Antibody Fv design against YozA

The target was YozA from Chloroflexota, and the sequence used may represent one domain of the protein. Its site centered on a helix carrying both acidic and hydrophobic side chains, flanked by strands, the end of another helix and the N-terminal segment.

Target sequence: MMVKEEVNPNLSFEDAERMATTFKGLADPTRLKILAVLLQGDACVSELAERVQISQSAVSHQLRLLRHLRFVSARREGQQIIYHIDDEHIEDLFMQAYAHGKHMESVAEER

Starting Fv: VH: EVQLQESGPSLVKPSQTLSLTCSVTGDVSRYSDWSWIRKFPGNKLEYMGYIDSDGDAVYHPSLKSRISITRDTSKNQHYLQLSSVTTEDTATYYCANRYLSYWGEGTLVTVSA VL: DIVLTQSPATLSVTPGDSVSLSCRASQSVSIFLHWYQQKSHESPRLLIKYATILVSGIPSRFSGSGSGTDFTLSINSVETEDFGMYFCQQSYTSHWTFGGGTKLEIK

All structures and binding outcomes described here came from computation, and none was measured. Residues are numbered sequentially along each chain, not by an antibody scheme. Binder residues are marked VH or VL, and unmarked residues belong to the target. Each variant was made from, and compared with, the best design at that point, called the parent sequence.

In the starting model, VH met the polar end of the central helix. VH D33 and VH R98 hydrogen bonded to H89, VH N97 hydrogen bonded to E88, and VH Y99 lay against E88 and D92. Farther out, VH R30 bonded to H84, close to the like charge of R75, and VH D56 formed a salt bridge with K4. VL I31, VL F32, VL Y50 and VL I53 covered the hydrophobic stretch around M95, Y98 and A99, while VL K49 paired with E91.

VH S32D + VH I51T + VL S30L was predicted to bind more weakly than the starting design. VH S32 had only grazed H89, and the aspartate replacing it sat near the negative charge of D87. VH position 51 made no lasting contact with either side chain, and VL position 30 stayed at the fringe of A99. Charge repulsion was the most plausible cost, although it was not tested alone.

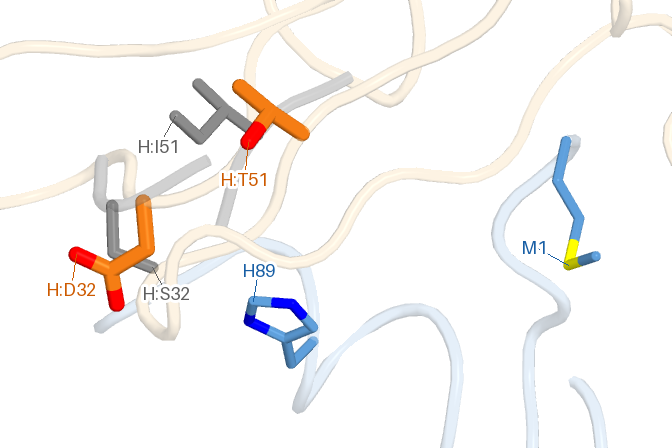
VH S32D + VH I51T with target M1 and H89, showing old side chains in gray, new ones in orange and target residues in blue. The close-ups each come from a single predicted structure, whose polar contacts are dashed; some don't hold up in repeat predictions, and the text doesn't count them.

The calculation disfavored VL F32Y + VL K49L + VL S56R. VL F32 had rested on M95, Q96 and A99, whereas the tyrosine only brushed Q96, and VL L49 could not keep the lysine's salt bridge to E91. The Fv shifted, losing the bond from VH R98 to H89 and the packing of VL Y50 on E91. New contacts, including VL R56 with Q40 and VH R30 with D42, apparently did not make up for the reduced contact with the central helix.

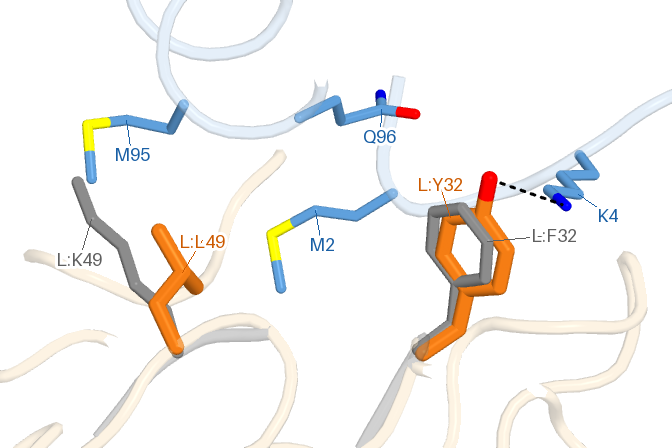
VL F32Y + VL K49L with target M2, K4, M95 and Q96, the old binder superimposed on the new pose.

Predicted affinity was lower for VH Y31S + VH R98L. The leucine still lay against H89 but had no polar group to preserve the arginine's hydrogen bond, and the pose moved. VH position 31 made only marginal contact with E88 before and after. Removing a positive, hydrogen-bonding side chain from an acidic neighborhood seemed the likelier cause.

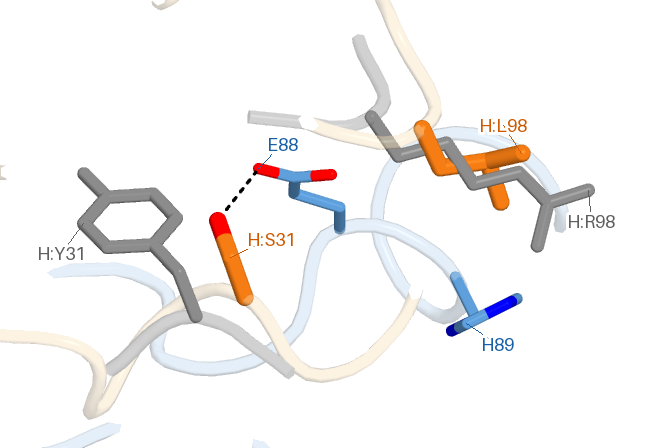
VH R98L + VH Y31S with target E88 and H89.

VH D54E + VH R98P + VL S56R was predicted to be severely damaging. The variant could not be placed reliably on the target, so its contacts were unknown. Of the replaced residues, only VH R98 had made a steady contact, its bond to H89. Proline cannot supply that bond and also restricts the backbone, so it may have distorted CDR-H3.

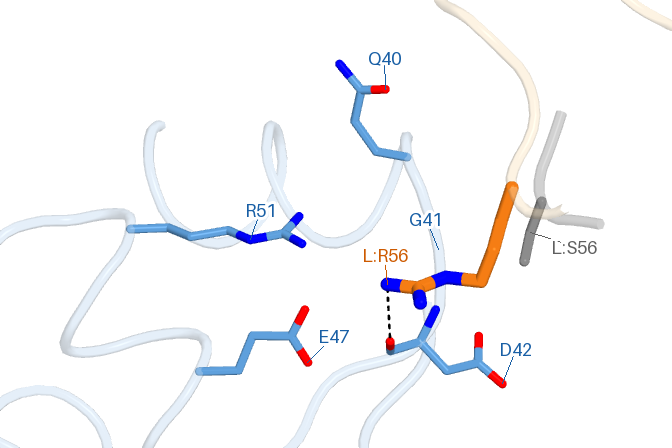
VL S56R with target Q40, G41, D42, E47 and R51.

The calculation strongly disfavored VH D56W + VH Y99T + VL F32Y, and no dependable pose emerged. The substitutions removed the acidic partner of K4, shrank the side chain lying on E88 and D92, and added a hydroxyl to the ring facing M95 and A99. Both variants containing VL F32Y had now fared poorly, which cast suspicion on that hydroxyl without isolating its effect.

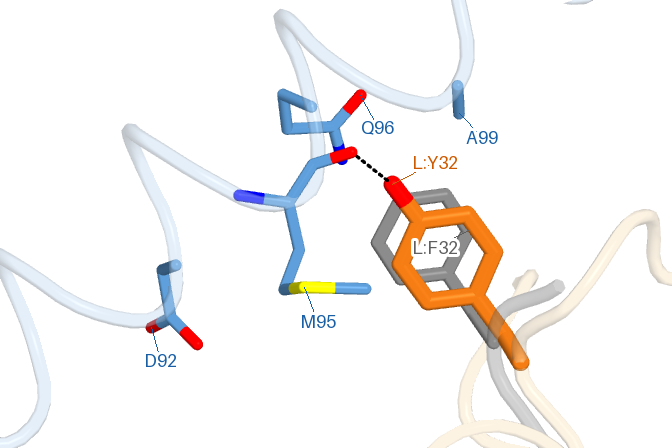
VL F32Y with target D92, M95, Q96 and A99.

VH I51L + VH D56Q was predicted to be harmless, with no real gain, and was not carried forward. VH position 51 remained out of contact. The glutamine gave up the salt bridge from VH D56 to K4 and merely skimmed E5. That ion pair therefore appeared dispensable, as exposed salt bridges to flexible segments often are.

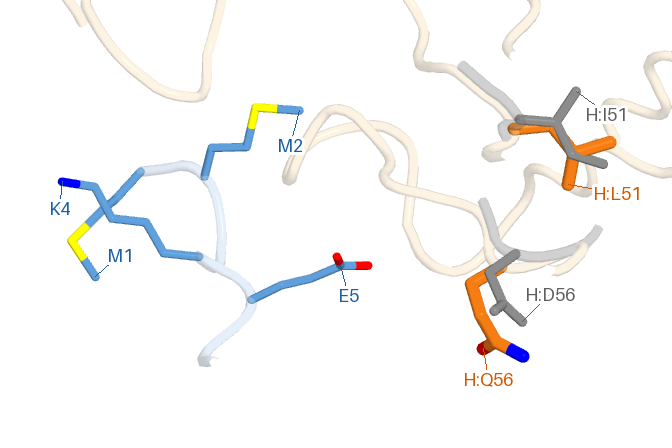
VH D56Q + VH I51L with target M1, M2, K4 and E5.

VH Y31L + VH Y59R left predicted affinity about the same, and the parent sequence was retained. The leucine sat more fully against E88 than the tyrosine had, and the arginine brought a previously uninvolved position into glancing contact with V3, K4 and E5. In the shifted pose, VH R30 also paired with D42. These added contacts yielded no net computed benefit.

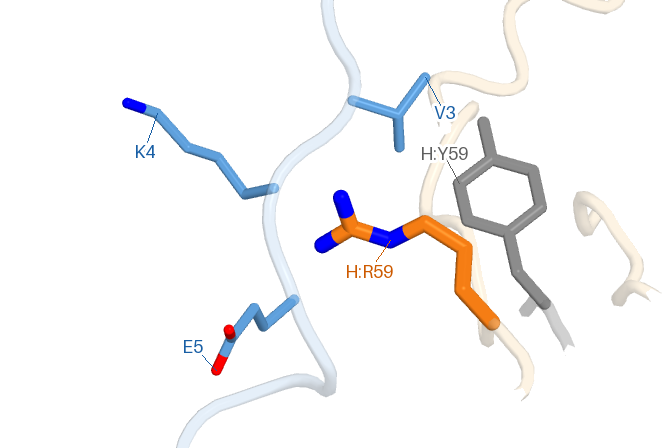
VH Y59R with target V3, K4 and E5.

VH D33E + VL I31L was predicted to bind more tightly and became the parent sequence. The glutamate, longer by a methylene, kept the hydrogen bond to H89 and also packed against it. VL L31 lay on M95 and Y98, where the isoleucine had covered Y98 and A99. As the pose adjusted, VH R30 exchanged packing on H84 for a bond to the D86 backbone, VH R98 lost its bond to H89, and VL Y50 eased off E91. Better reach and shape with unchanged chemistry may have explained the gain, but the two substitutions could not be separated.

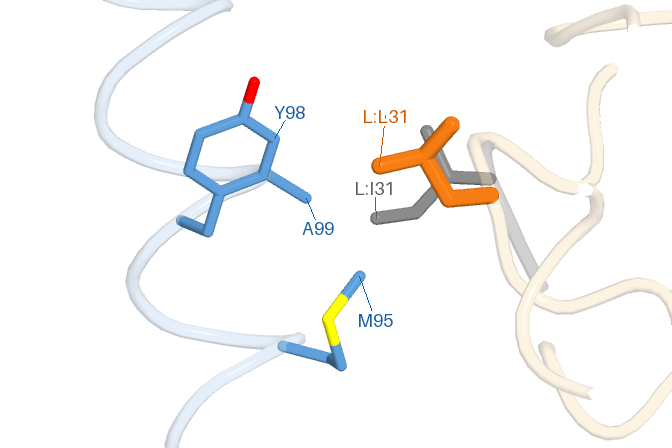
VL I31L with target M95, Y98 and A99.

The calculation favored VH Y99L + VL V55I + VL T93N, and all three were carried forward. VH Y99 had lain across E88, H89 and D92, while the leucine settled against E88 and E91 and hydrogen bonded to E88 through its backbone. The smaller side chain may have let CDR-H3 seat more closely. VL I55 came within light contact of L39 and Q40, as did VL N93 with M1 and M2, where their predecessors had made no steady contact. The pose moved again, taking VH R30 away from I85 and D86 to pack on H84 and pair with D42, near R75.

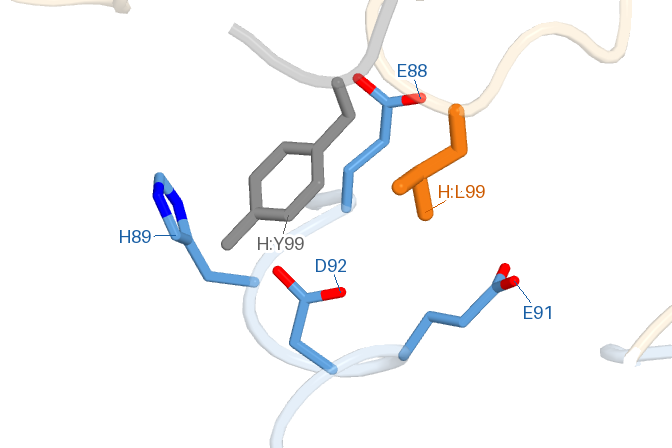
VH Y99L with target E88, H89, E91 and D92.

Predicted affinity was far lower for VL S30G + VL Y50T + VL L54N, for which the model found no convincing placement. In the parent sequence, VL Y50 hydrogen bonded to E91 and lay over both E91 and M95, whereas the other two residues only grazed A99 and Q40. Threonine was probably too short to do the tyrosine's double job, though changes in loop shape could also have contributed.

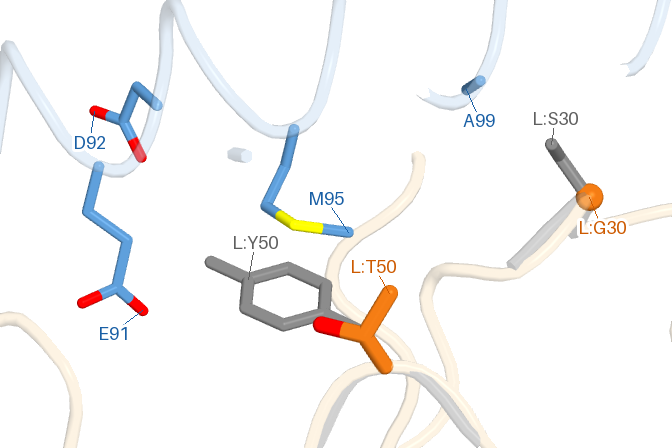
VL Y50T + VL S30G with target E91, D92, M95 and A99, the variant superimposed on the earlier design's pose.

VL L31I + VL I55V, which restored two starting residues, was predicted to be harmful. At VL position 31, both isomers covered Y98 and A99 in this comparison, while the valine kept a faint contact with Q40 but no longer reached L39. Elsewhere, VL K49 lost its packing on L39 and VH R98 its packing on E88. At least one of VL L31 and VL I55 evidently mattered, perhaps by subtly setting how the Fv sat.

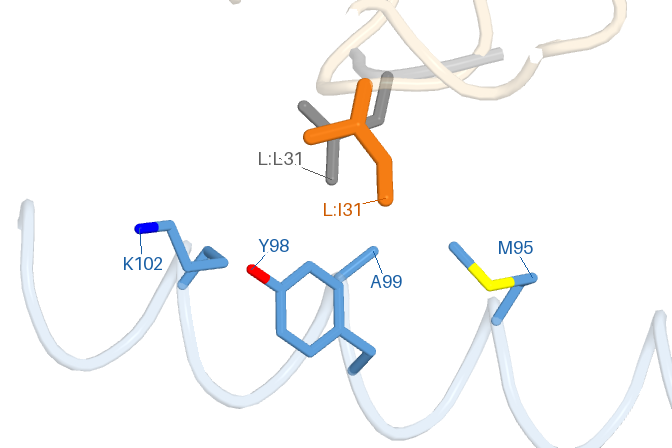
VL L31I with target M95, Y98, A99 and K102.

VH Y31D + VL S94R was predicted to bind much more weakly and gave no trustworthy pose. VH Y31 by then rested on E88, so an aspartate there would have put two negative charges together. Repulsion would fit the earlier tolerance of a neutral leucine at this position. VL S94 had been just touching M2 and V3, and a bulky arginine there might also have crowded the N-terminal segment.

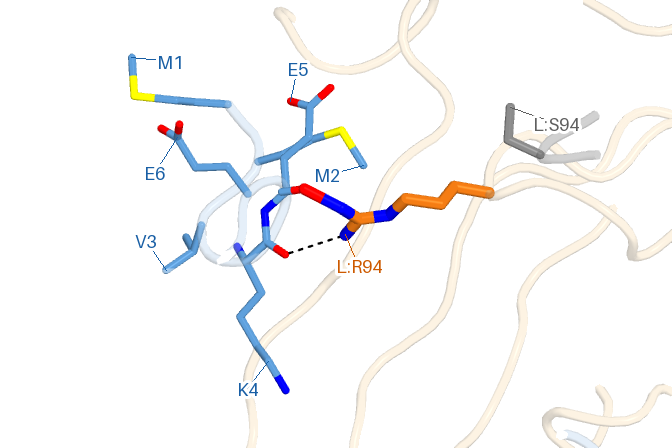
VL S94R with target residues M1 through E6.

VH E33D + VL Y92H + VL W96L was disfavored by the calculation. VL W96 had packed against M1 and M2, and the smaller leucine lost both. The aspartate kept the bond to H89 and avoided the glutamate's close approach to E88, while VL position 92 stayed marginal to M1. Among other rearrangements, VH R98 regained its bond to H89 but came off E88, VH D52 approached the like charge of E5, and VL S56 lost a backbone bond to Q40. Loss of the tryptophan surface offered a simple explanation, so this was not a clean test of VH E33.

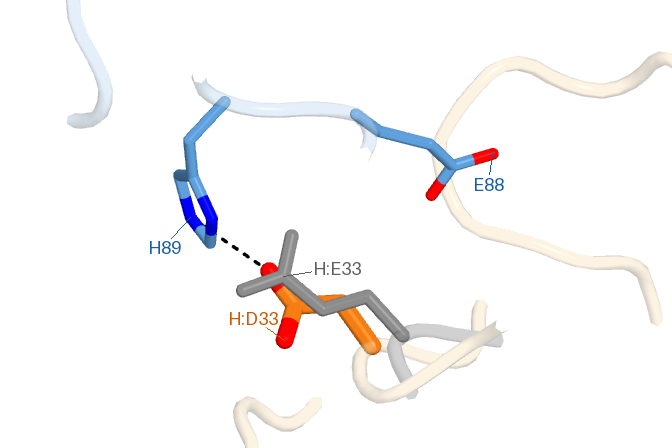
VH E33D with target E88 and H89.

VH R30T + VH D52Y + VL Y50I was predicted to be very damaging, leaving the binding mode unresolved. Each substitution replaced a well-connected residue. VH R30 had paired with D42 and bonded to H84, VH D52 had formed a salt bridge with K4, and VL Y50 had spanned E91 and M95. Any of these losses could have been responsible, although a large predicted drop had now accompanied both replacements of VL Y50.

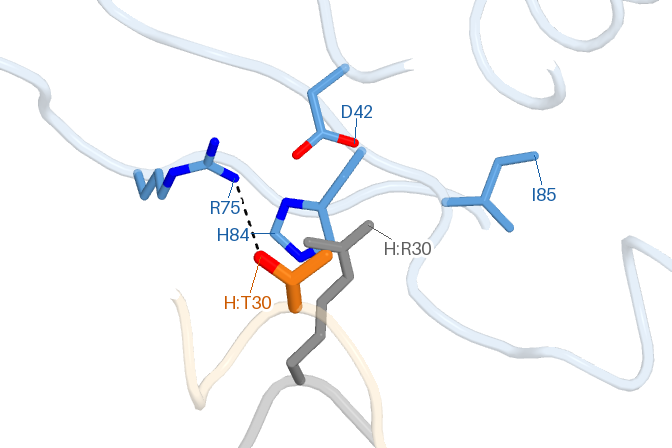
VH R30T with target D42, R75, H84 and I85.

For VH Y50W + VH R98Y + VL I53Y, predicted affinity was much lower. VH W50 lay on M2 as the tyrosine had. VH Y98 stayed against E88 but offered D92 a neutral hydrogen bond in place of the arginine's salt bridge. VL Y53 kept the isoleucine's contact with Q40 and lost M95. Although VH E33 gained packing on H89, VL L31 came off A99 and the backbone bond from VL S56 to Q40 disappeared. The lost charge pair and a poorer fit around M95 were both plausible causes.

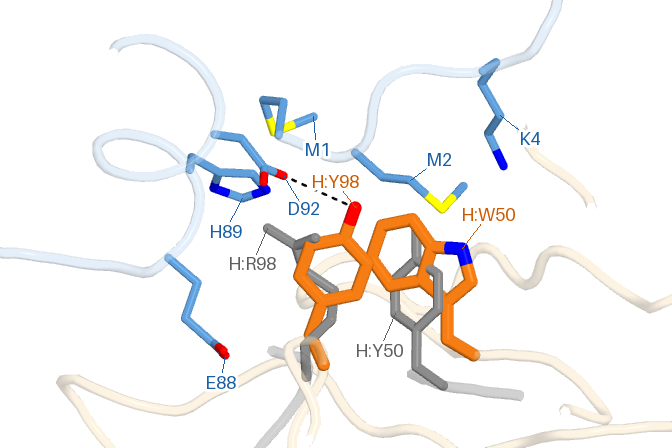
VH R98Y + VH Y50W with target M1, M2, K4, E88, H89 and D92.

The calculation heavily disfavored VL S30A + VL L31R and produced no reliable complex. VL S30 had scarcely reached A99, but VL L31 had covered Y98 and A99. The arginine was the stronger suspect, since it would have brought a positive charge onto a hydrophobic patch, a helical turn from K102.

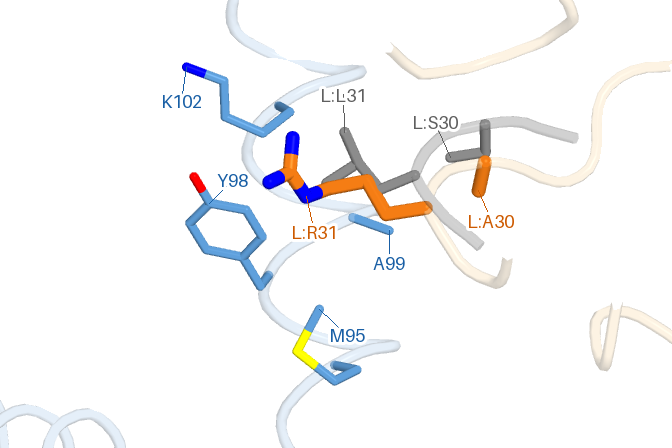
VL L31R + VL S30A with target M95, Y98, A99 and K102.

VH D27M + VL L54S was predicted to be advantageous and became the parent sequence. VH D27 had hardly touched R75 despite their opposite charges, whereas the methionine packed against it. A long, flexible nonpolar side chain can lie along an arginine, and this may have been worth more than a charge pair that had not formed. VL position 54 remained at the edge of Q40, and VL I53 lost its packing there. The contacts pointed to the methionine, but a contribution from the serine was not excluded.

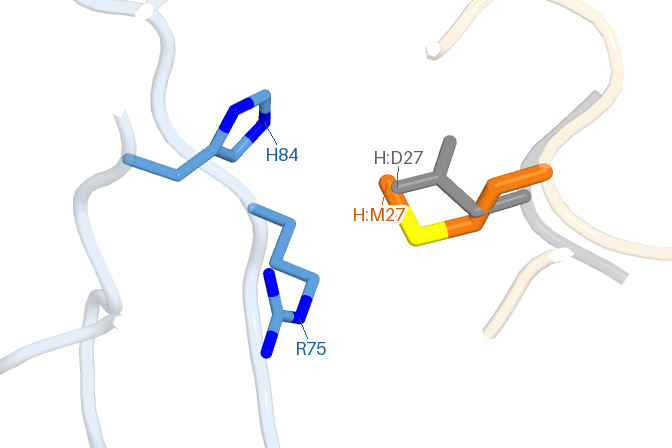
VH D27M with target R75 and H84.

VH R98F + VL I55D was predicted to bind far more weakly, and its pose was too uncertain to interpret. VH R98 had lain on E88 and formed a salt bridge with D92, which phenylalanine could not reproduce. VL I55 had only brushed Q40, but an aspartate there added negative charge near an acidic site and may have disturbed packing within the Fv.

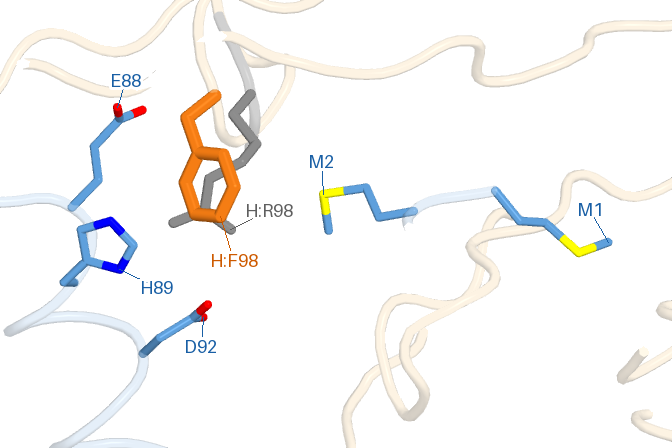
VH R98F with target M1, M2, E88, H89 and D92.

The best design overall carried VH D27M + VH D33E + VH Y99L + VL I31L + VL L54S + VL V55I + VL T93N. The calculation favored it over the starting Fv by a large margin, and its interface was modelled with confidence.

Final Fv: VH: EVQLQESGPSLVKPSQTLSLTCSVTGMVSRYSEWSWIRKFPGNKLEYMGYIDSDGDAVYHPSLKSRISITRDTSKNQHYLQLSSVTTEDTATYYCANRLLSYWGEGTLVTVSA VL: DIVLTQSPATLSVTPGDSVSLSCRASQSVSLFLHWYQQKSHESPRLLIKYATISISGIPSRFSGSGSGTDFTLSINSVETEDFGMYFCQQSYNSHWTFGGGTKLEIK

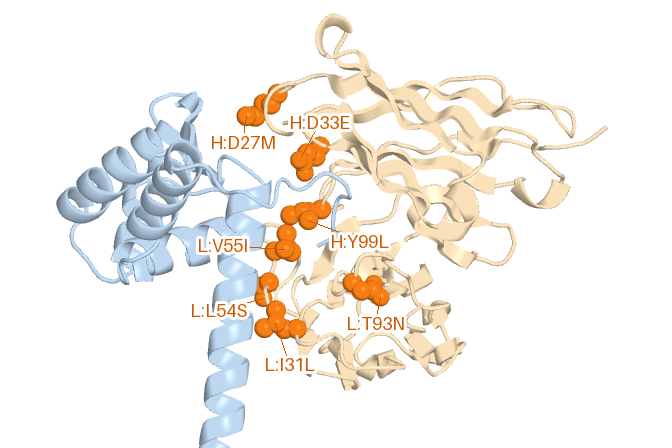
The whole final complex, with the target in pale blue, the binder in pale orange and side chains that differ from the start as orange spheres.

Taken together, the predictions favored a binder that matched both characters of the central helix, though every variant combined substitutions and the preferences of single positions remain inferences. At the acidic end, they favored arginine at VH 98 to pair with D92, a carboxylate at VH 33 to bond with H89, and leucine at VH 99 against E88 and E91. E88 also took a hydrogen bond from VH N97 and packing from a sizeable neutral residue at VH 31, while E91 was served by lysine at VL 49 and tyrosine at VL 50. Over M95, Y98 and A99, the preference was for closely fitting nonpolar side chains: leucine at VL 31, phenylalanine at VL 32 and isoleucine at VL 53. Around the rim, the favored design placed VH M27 on R75, VH R30 between D42 and H84, VH D52 beside K4 and VL W96 on M2.

The predictions went against every variant that replaced VH R98 or VL Y50. They also argued against acids at VH 31 or VH 32 near D87 and E88, arginine at VL 31, aspartate at VL 55, and tyrosine at VL 32 or VL 53. The computed gains came with modest adjustments of side-chain length and shape, and with added nonpolar contact at the rim, while the residues that paired with E91 and D92 stayed in place.